# Nanobody design against Piscirickettsiaceae flagellar protein FliT

Target sequence: MSNKAVKTYMSSIAKDQLILLSHSKNMLLLAQQHKFAELEVLQKQWQPLLEKMLNRYGEQLNIVRAVLLEDAQQMERVLLASQAELGQHFLQSVKANKSVRKYVEP

Starting nanobody, numbered sequentially along the chain: QVQLVESGGGLVQPGGRLRLSCAASGFTFNFAVMQWYRQSPGTERELVAAIGPRGGITDYGDSVKGRFTISRDNAKTTVYLEMNSLKPEDTATYYCSAELFGSDYWGRGTQVTVSS

In silico complex, binder last:
């Protein structure tokens, strides 16, 4: 049985802002470390968490918006670079396979 | 299974010092926001201090700023609350809490009593 509890009476905006900032930075760090399985876990929880906090605080969260956006932009750049690396590895594999085909095809 | 075990509470005179510890297990400690809350009978739990996963960002309740310091040792998966200049108003049960993946986890608490 999980000890997870939804806090309803002890939240403050400052503490909840720290939670948002921490989750955002955790995702960025996992992306930078290429720990994509762990990143996927956090990404699945991000949207519900963000929606809950926006519903609770609305425009009061604007003070952290720039930091959250910066983390998201950095994460996008990291993920795109990783896709380019995977694409580059695929191209090298295709080139190697093409070289092999030259030797085995008449 | 998540476990948070507080220790270090006790009886102390006004102006005294205590250090609370919270040993954590069963979750990724390095991703959690760790917190201390306190509660006196007949009141809601109130935030005492919070610390981000890597220790760089902290938050404190107004009544304890400058007197209490939260810290964490990620290698020992332990969070601390150094309590100085204790006042009778600080008498409460102190709870360790972890916020991880949108969920809160709580310890059983440790009693701090500040009295002559």

All structures and binding outcomes here are computed predictions, not measurements.

## Pro53Asp

With Pro53Asp, binding is expected to fall far below that of the starting design. The binder's Pro53, in CDR2, rests against target Ser22, while the aspartate candidate cannot be placed with confidence. A negative charge may be hard to accommodate so close to the helix. The starting sequence remains the working design.

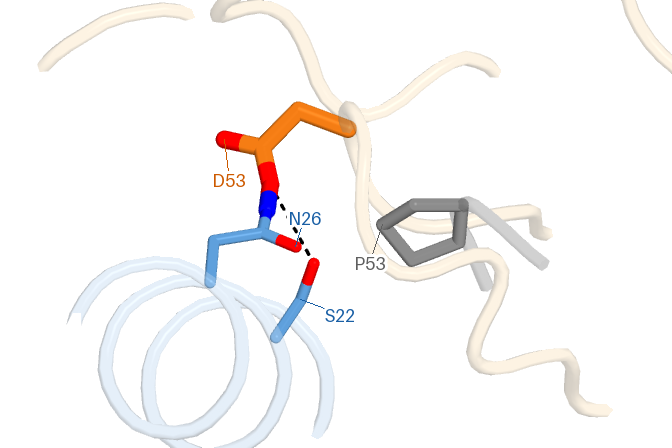
Pro53Asp beside target Ser22 and Asn26, with the old side chain gray, the new one orange and target residues blue. Each close-up shows one of several predicted models, with close polar atoms joined by dashes; the text goes by what most predictions agree on, which may be fewer bonds.

## Val33Thr and Tyr105Phe

The predicted status of Val33Thr with Tyr105Phe is sharply diminished affinity, and both are dropped. Val33 in CDR1 lies against target Leu18 and Ile19, while Tyr105 in CDR3 has no consistent contact. The candidate finds no reliable binding mode. A hydroxyl facing two hydrophobic residues is the likelier problem, but neither change is tested alone.

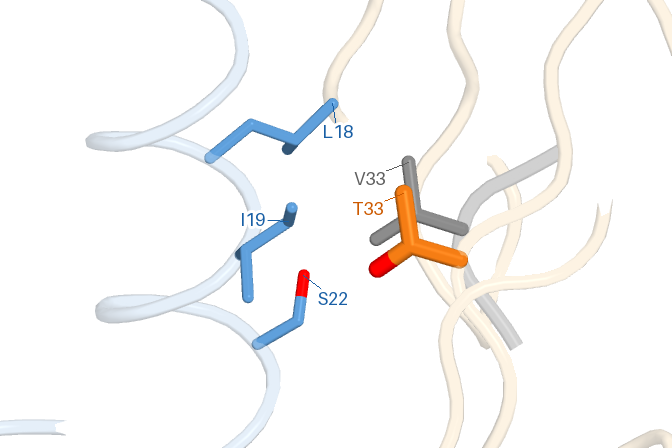
Val33Thr with target Leu18, Ile19 and Ser22.

## Phe101His

In the model, Phe101His looks like a better binder than the working design. Phe101 in CDR3 touches target Leu42. Histidine preserves that contact, reaches target His23 and hydrogen-bonds to target Asn26, so a smaller, polar ring seems to suit this partly polar patch. His101 is carried forward.

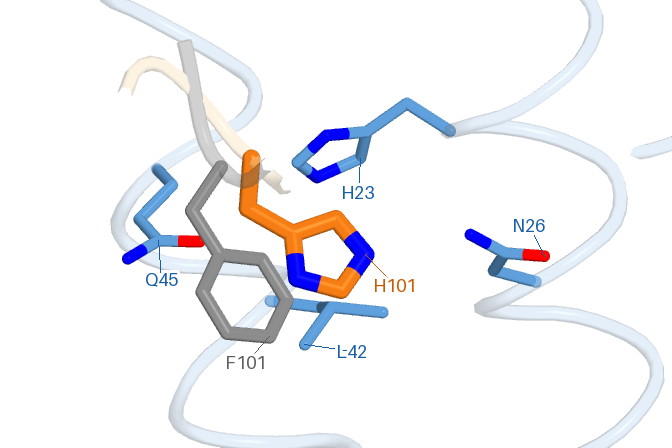
Phe101His among target His23, Asn26, Leu42 and Gln45.

## Glu99Tyr

The predicted interaction of Glu99Tyr loses much of the working design's strength. Glu99 in CDR3 sits against target Ile19, and the tyrosine candidate has no dependable placement. The ring may be too bulky, or the acid may be needed near target Lys15. Glu99 stays.

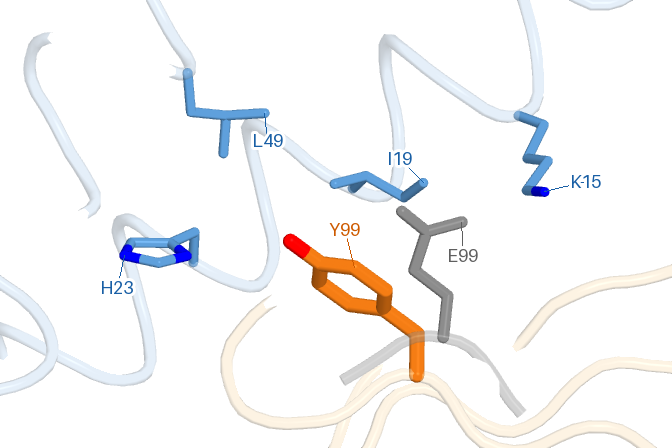
Glu99Tyr with target Lys15, Ile19, His23 and Leu49.

## Ile57Leu

If Ile57Leu goes ahead, the working design is predicted to be roughly matched. In CDR2, leucine keeps isoleucine's contact with target Leu18 and adds target Leu21, but binder Gln35 loses touch with target Lys15. Gain and loss may cancel, and Ile57 stays.

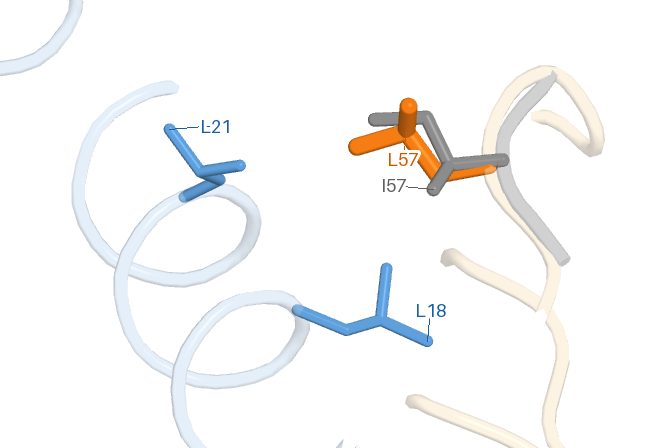
Ile57Leu next to target Leu18 and Leu21.

## Pro53Thr and Asp59Ile

Once Pro53Thr and Asp59Ile are introduced, binding is expected to increase over the working design. Where proline only leaned on target Ser22, threonine hydrogen-bonds with it through both backbone and side chain, and also with target Asn26. Unlike proline, it offers a backbone NH and a hydroxyl. Ile59, also in CDR2, gives up aspartate's hydrogen bond to target Ser12 and covers target Lys15 as well as Ala14.

Binder Gln35 and Tyr37 gain hydrogen bonds to Lys15. Binder Arg54 leaves target Asn26 and Leu29 and bonds to the backbone of target Leu21, while binder Arg45 loses a backbone bond to target Met10. The credit cannot be divided, and both changes are carried forward.

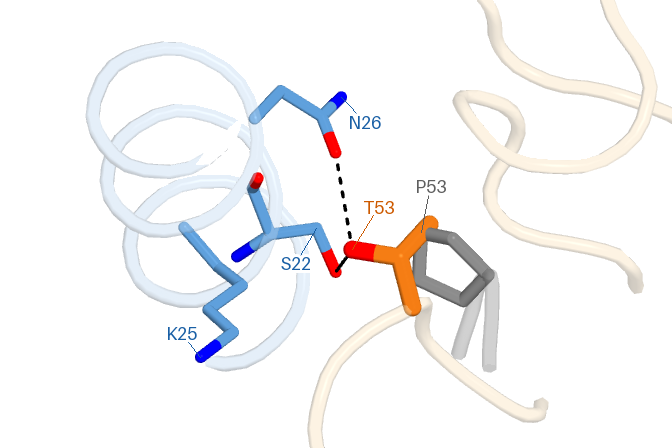
Pro53Thr with target Ser22, Lys25 and Asn26.

## Thr53Ala and Arg54Lys

Predicted affinity for Thr53Ala with Arg54Lys is greatly diminished, so neither is kept. Alanine retains the backbone bond to target Ser22 but lacks the hydroxyl and its bonds. Arg54 bonds to the target's Leu21 backbone, lies along Lys25 and Val67, and forms a salt bridge with Asp71. Lysine merely grazes target Leu29, and the binder moves. Either loss could be responsible, though the positive charge alone does not preserve arginine's contacts here.

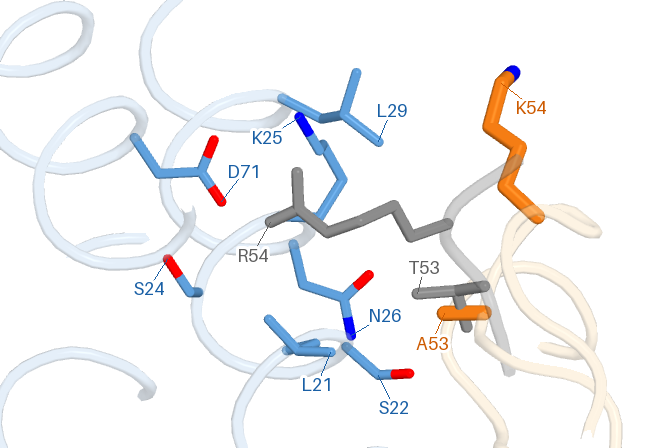
Thr53Ala and Arg54Lys with target Leu21, Ser22, Ser24, Lys25, Asn26, Leu29 and Asp71.

## Phe31His and Thr53Ser

Phe31His with Thr53Ser looks, by prediction, like a much worse binder than the working design. In CDR1, histidine keeps phenylalanine's backbone bond and contact with target Asn26 but loses target Leu30. Serine still bonds to Asn26 but holds target Ser22 only through its own backbone. The binder repositions, and its Arg54 lets go of target Leu21 and Asp71. Both changes remove nonpolar surface, which may explain the loss, and both are dropped.

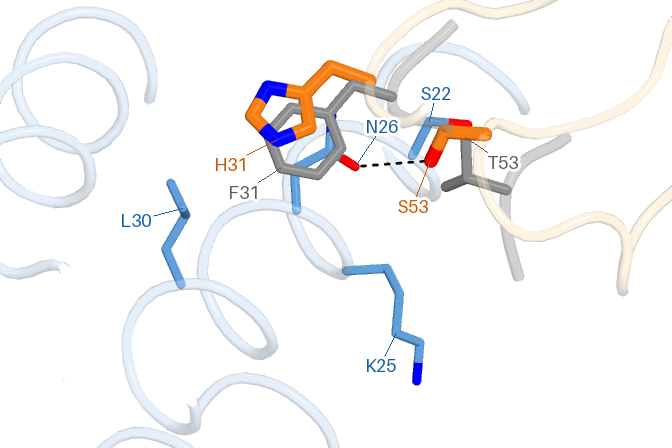
Phe31His and Thr53Ser with target Ser22, Lys25, Asn26 and Leu30.

## Phe31Val

The modelled interaction of Phe31Val is far weaker than that of the working design. Valine loses target Leu30 and only brushes target Asn26. As the binder resettles, its Gln35 and Tyr37 lose their bonds to target Lys15, and its Thr53 loses one to target Ser22. Together with the histidine candidate, this suggests a need for both reach and hydrophobicity. Phe31 stays.

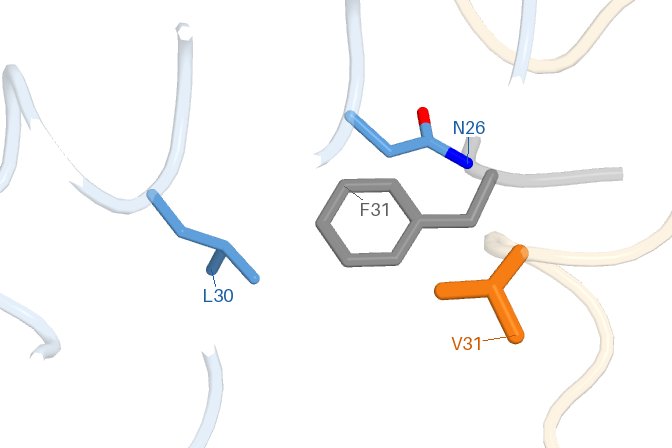
Phe31Val facing target Asn26 and Leu30.

## Gly52Ser

If Gly52Ser goes ahead, the working design is expected to be the better binder by a wide margin. Gly52 in CDR2 skims target Leu18 and Ser22. Serine makes fuller contact with Leu18, but neighboring Thr53 loses its hydrogen bonds to Ser22. Even a small side chain seems to hold the loop away from the helix, so glycine is kept.

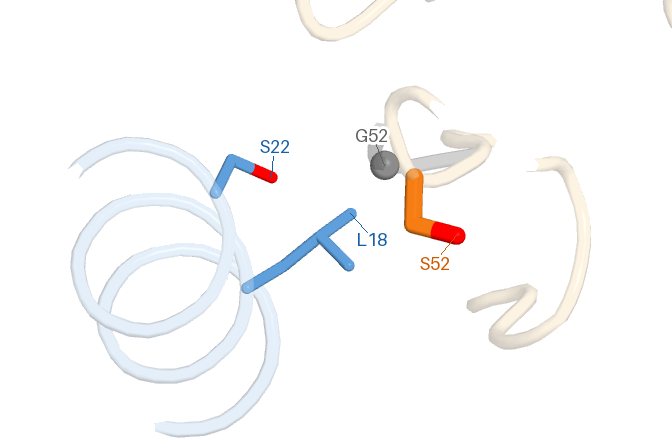
Gly52Ser beside target Leu18 and Ser22.

## Ile57Trp

With Ile57Trp, binding is expected to decrease relative to the working design. Tryptophan extends from target Leu18 to Leu21 and Lys25. However, binder Tyr37 and Trp106 lose target Tyr9, and binder Glu99 loses its salt bridge to target Lys15. The large ring may gain local contact at the expense of the fit elsewhere. Ile57 stays.

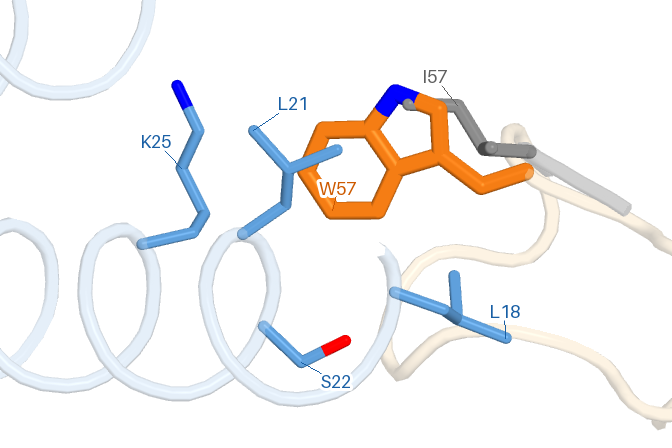
Ile57Trp with target Leu18, Leu21, Ser22 and Lys25.

## His101Pro

The predicted status of His101Pro is improved affinity over the working design. Histidine at this stage touches target Leu42 and Gln45, whereas proline touches His23 and Gln45. Binder Arg54 gains contact with target Leu21, and binder Trp106 loses target Tyr9. These exchanges do not clearly explain the gain, though proline may stiffen CDR3 in a useful shape. Pro101 is carried forward.

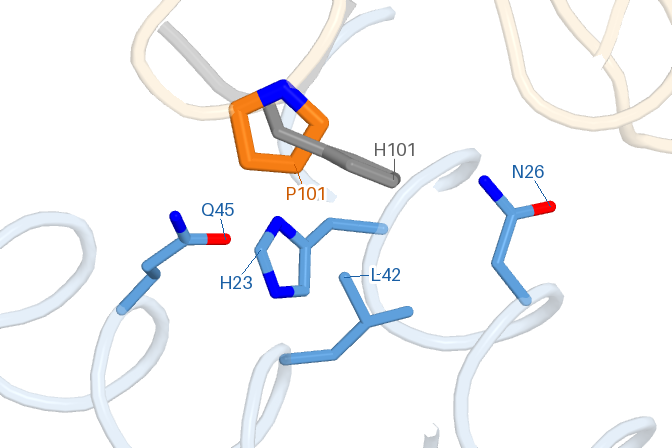
His101Pro among target His23, Asn26, Leu42 and Gln45.

## Ala50Gly and Arg54Leu

Ala50Gly with Arg54Leu looks like a far poorer binder in the model, and both are dropped. Glycine, like alanine, makes only glancing contact with target Leu18. Leu54 keeps target Lys25 but loses Leu21, Val67 and the Asp71 salt bridge. The binder shifts, and its Thr53 loses backbone-mediated bonds to target Ser22. Removing arginine's polar tip is the likelier cause, although the changes are not separated.

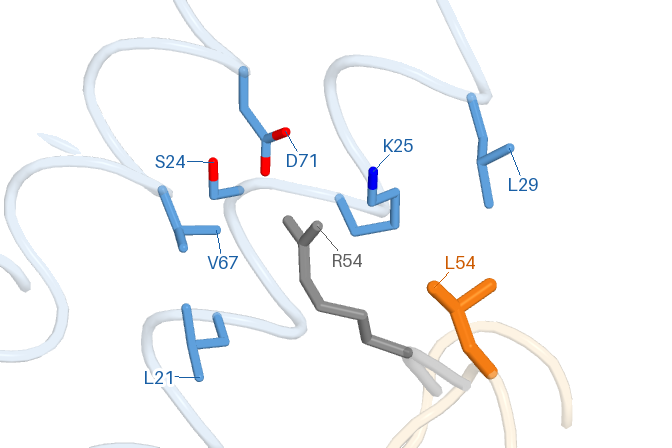
Arg54Leu with target Leu21, Ser24, Lys25, Leu29, Val67 and Asp71.

## Ile57Gln

The predicted interaction of Ile57Gln keeps about the strength of the working design. Glutamine trades isoleucine's firm contact with target Leu18 for light touches on Leu18 and Leu21, and binder Arg54 loses some contact with Leu21. Hydrophobicity at position 57 therefore appears dispensable. With no clear gain, Ile57 stays.

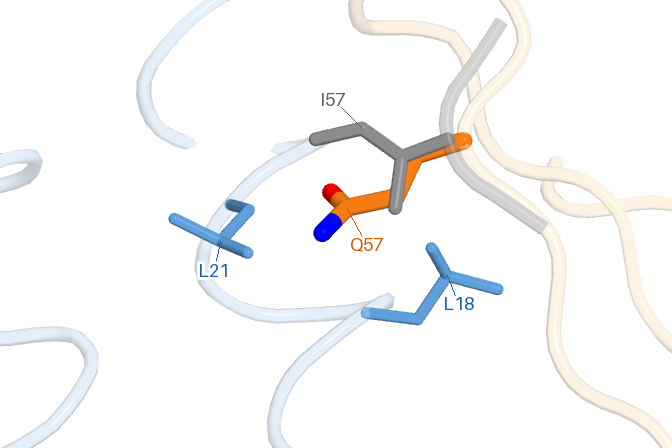
Ile57Gln near target Leu18 and Leu21.

## Gly52Asn

If Gly52Asn goes ahead, predicted binding falls far short of the working design. Glycine sits close to target Leu18 and Ser22, and the asparagine candidate yields no trustworthy complex. As with serine, there seems to be no room for a side chain, and Gly52 stays.

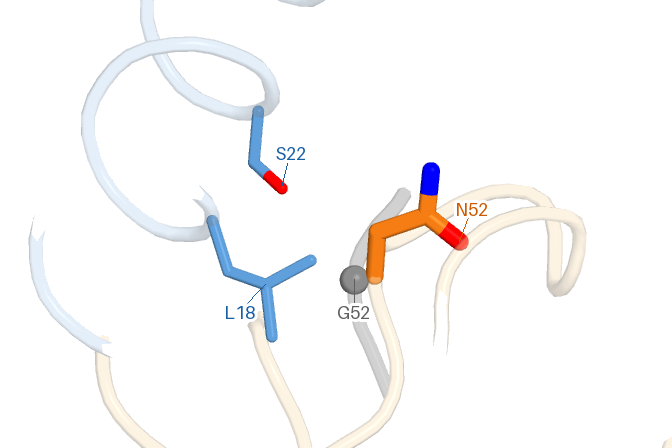
Gly52Asn laid onto the earlier design's pose, with target Leu18 and Ser22.

## Arg54Tyr

Once Arg54Tyr is made, binding is expected to drop steeply from the working design. Arginine engages target Leu21, Lys25, Val67 and Asp71, while tyrosine holds no lasting contact. A rigid, neutral ring apparently cannot replace the long, charged side chain. Arg54 stays.

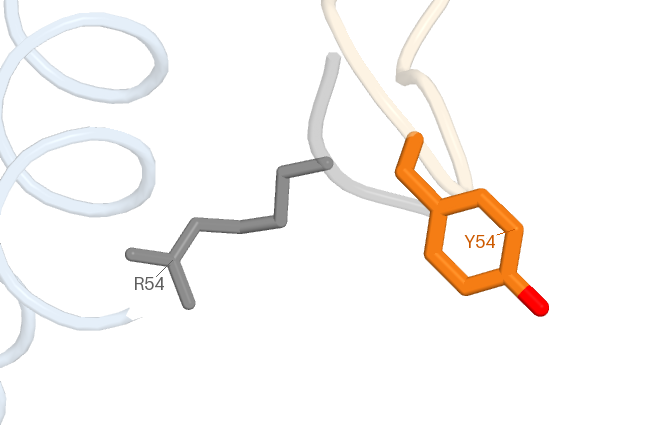
Arg54Tyr with the old binder laid onto the new pose and no target residue close enough to draw.

## Ala50Tyr and Ile57Leu

Predicted affinity for Ala50Tyr with Ile57Leu is heavily diminished, and neither is kept. Alanine scarcely meets target Leu18, whereas Tyr50 presses against target Lys15 and hydrogen-bonds to it. The binder moves, its Gln35 and Tyr37 lose their bonds to that lysine, and Leu57 touches target Leu21 instead of Leu18. Ile57Leu alone is neutral in an earlier design, so crowding by tyrosine is the probable cause.

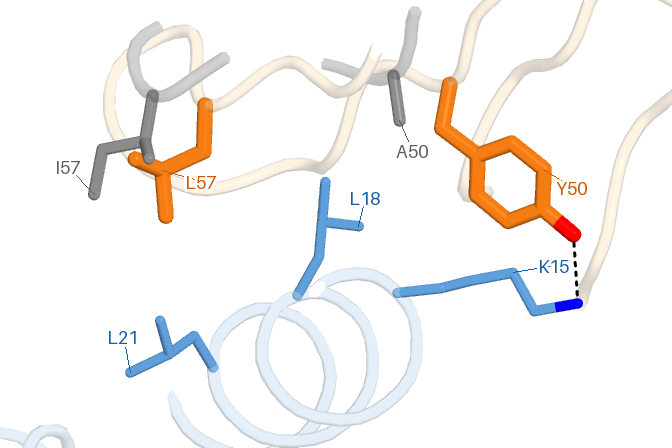
Ala50Tyr and Ile57Leu with target Lys15, Leu18 and Leu21.

## Arg54Trp

In the model, Arg54Trp looks like a much weaker binder than the working design. Tryptophan hydrogen-bonds to target Asn26 and rests on Leu29, abandoning arginine's partners Leu21, Lys25, Val67 and Asp71. Binder Thr53 also loses its bond to the backbone of target Ser22. The new contacts seem a poor exchange for the salt bridge and backbone bonds, so Arg54 stays.

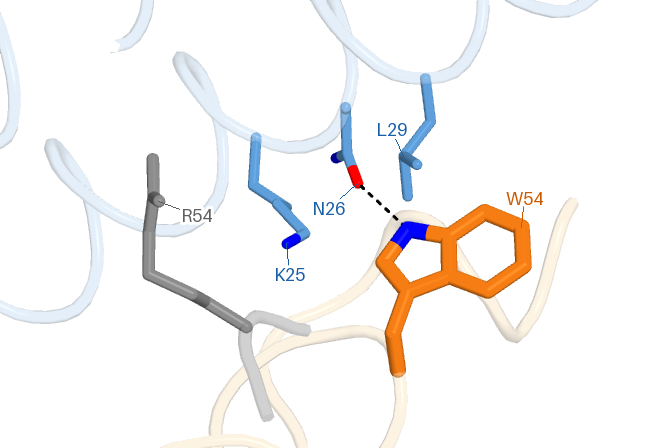
Arg54Trp with the old binder laid onto the new pose, showing target Lys25, Asn26 and Leu29.

## The final design

The best design carries Pro53Thr, Asp59Ile and Phe101Pro, the last reached by way of histidine. It is predicted to bind far better than the start, with moderate confidence in the modelled interface.

Final sequence: QVQLVESGGGLVQPGGRLRLSCAASGFTFNFAVMQWYRQSPGTERELVAAIGTRGGITIYGDSVKGRFTISRDNAKTTVYLEMNSLKPEDTATYYCSAELPGSDYWGRGTQVTVSS

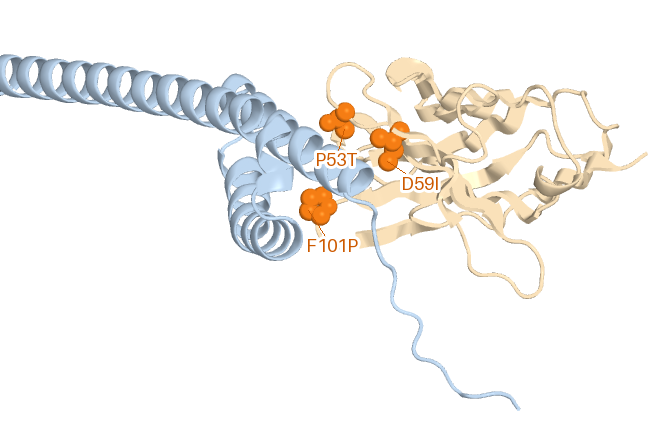
The final complex, with the target pale blue, the binder pale orange and side chains that differ from the start as orange spheres.

## What this target wants

The predictions favor a binder that follows the target helix from Ala14 to Leu30, with CDR2 held close. That calls for glycine at binder position 52, threonine at 53 to bond with target Ser22 and Asn26, and arginine at 54 to reach the target's Leu21 backbone and Asp71. Thr53 is favored together with Ile59, which covers target Ala14 and Lys15.

Binder Gln35, Tyr37 and Glu99 supply polar partners for target Lys15. Phe31 provides a large hydrophobic ring for target Leu30, and Val33 a small nonpolar group for target Leu18 and Ile19. At binder position 101, proline is preferred over histidine, and histidine over phenylalanine. Position 57 tolerates isoleucine, leucine or glutamine.

The predictions argue against a side chain at binder position 52, aspartate at 53, replacing Arg54, shrinking Phe31, and bulky rings at 57, 99 and probably 50. New local contacts tend not to pay when they cost the bonds to target Lys15, Ser22 or Asp71.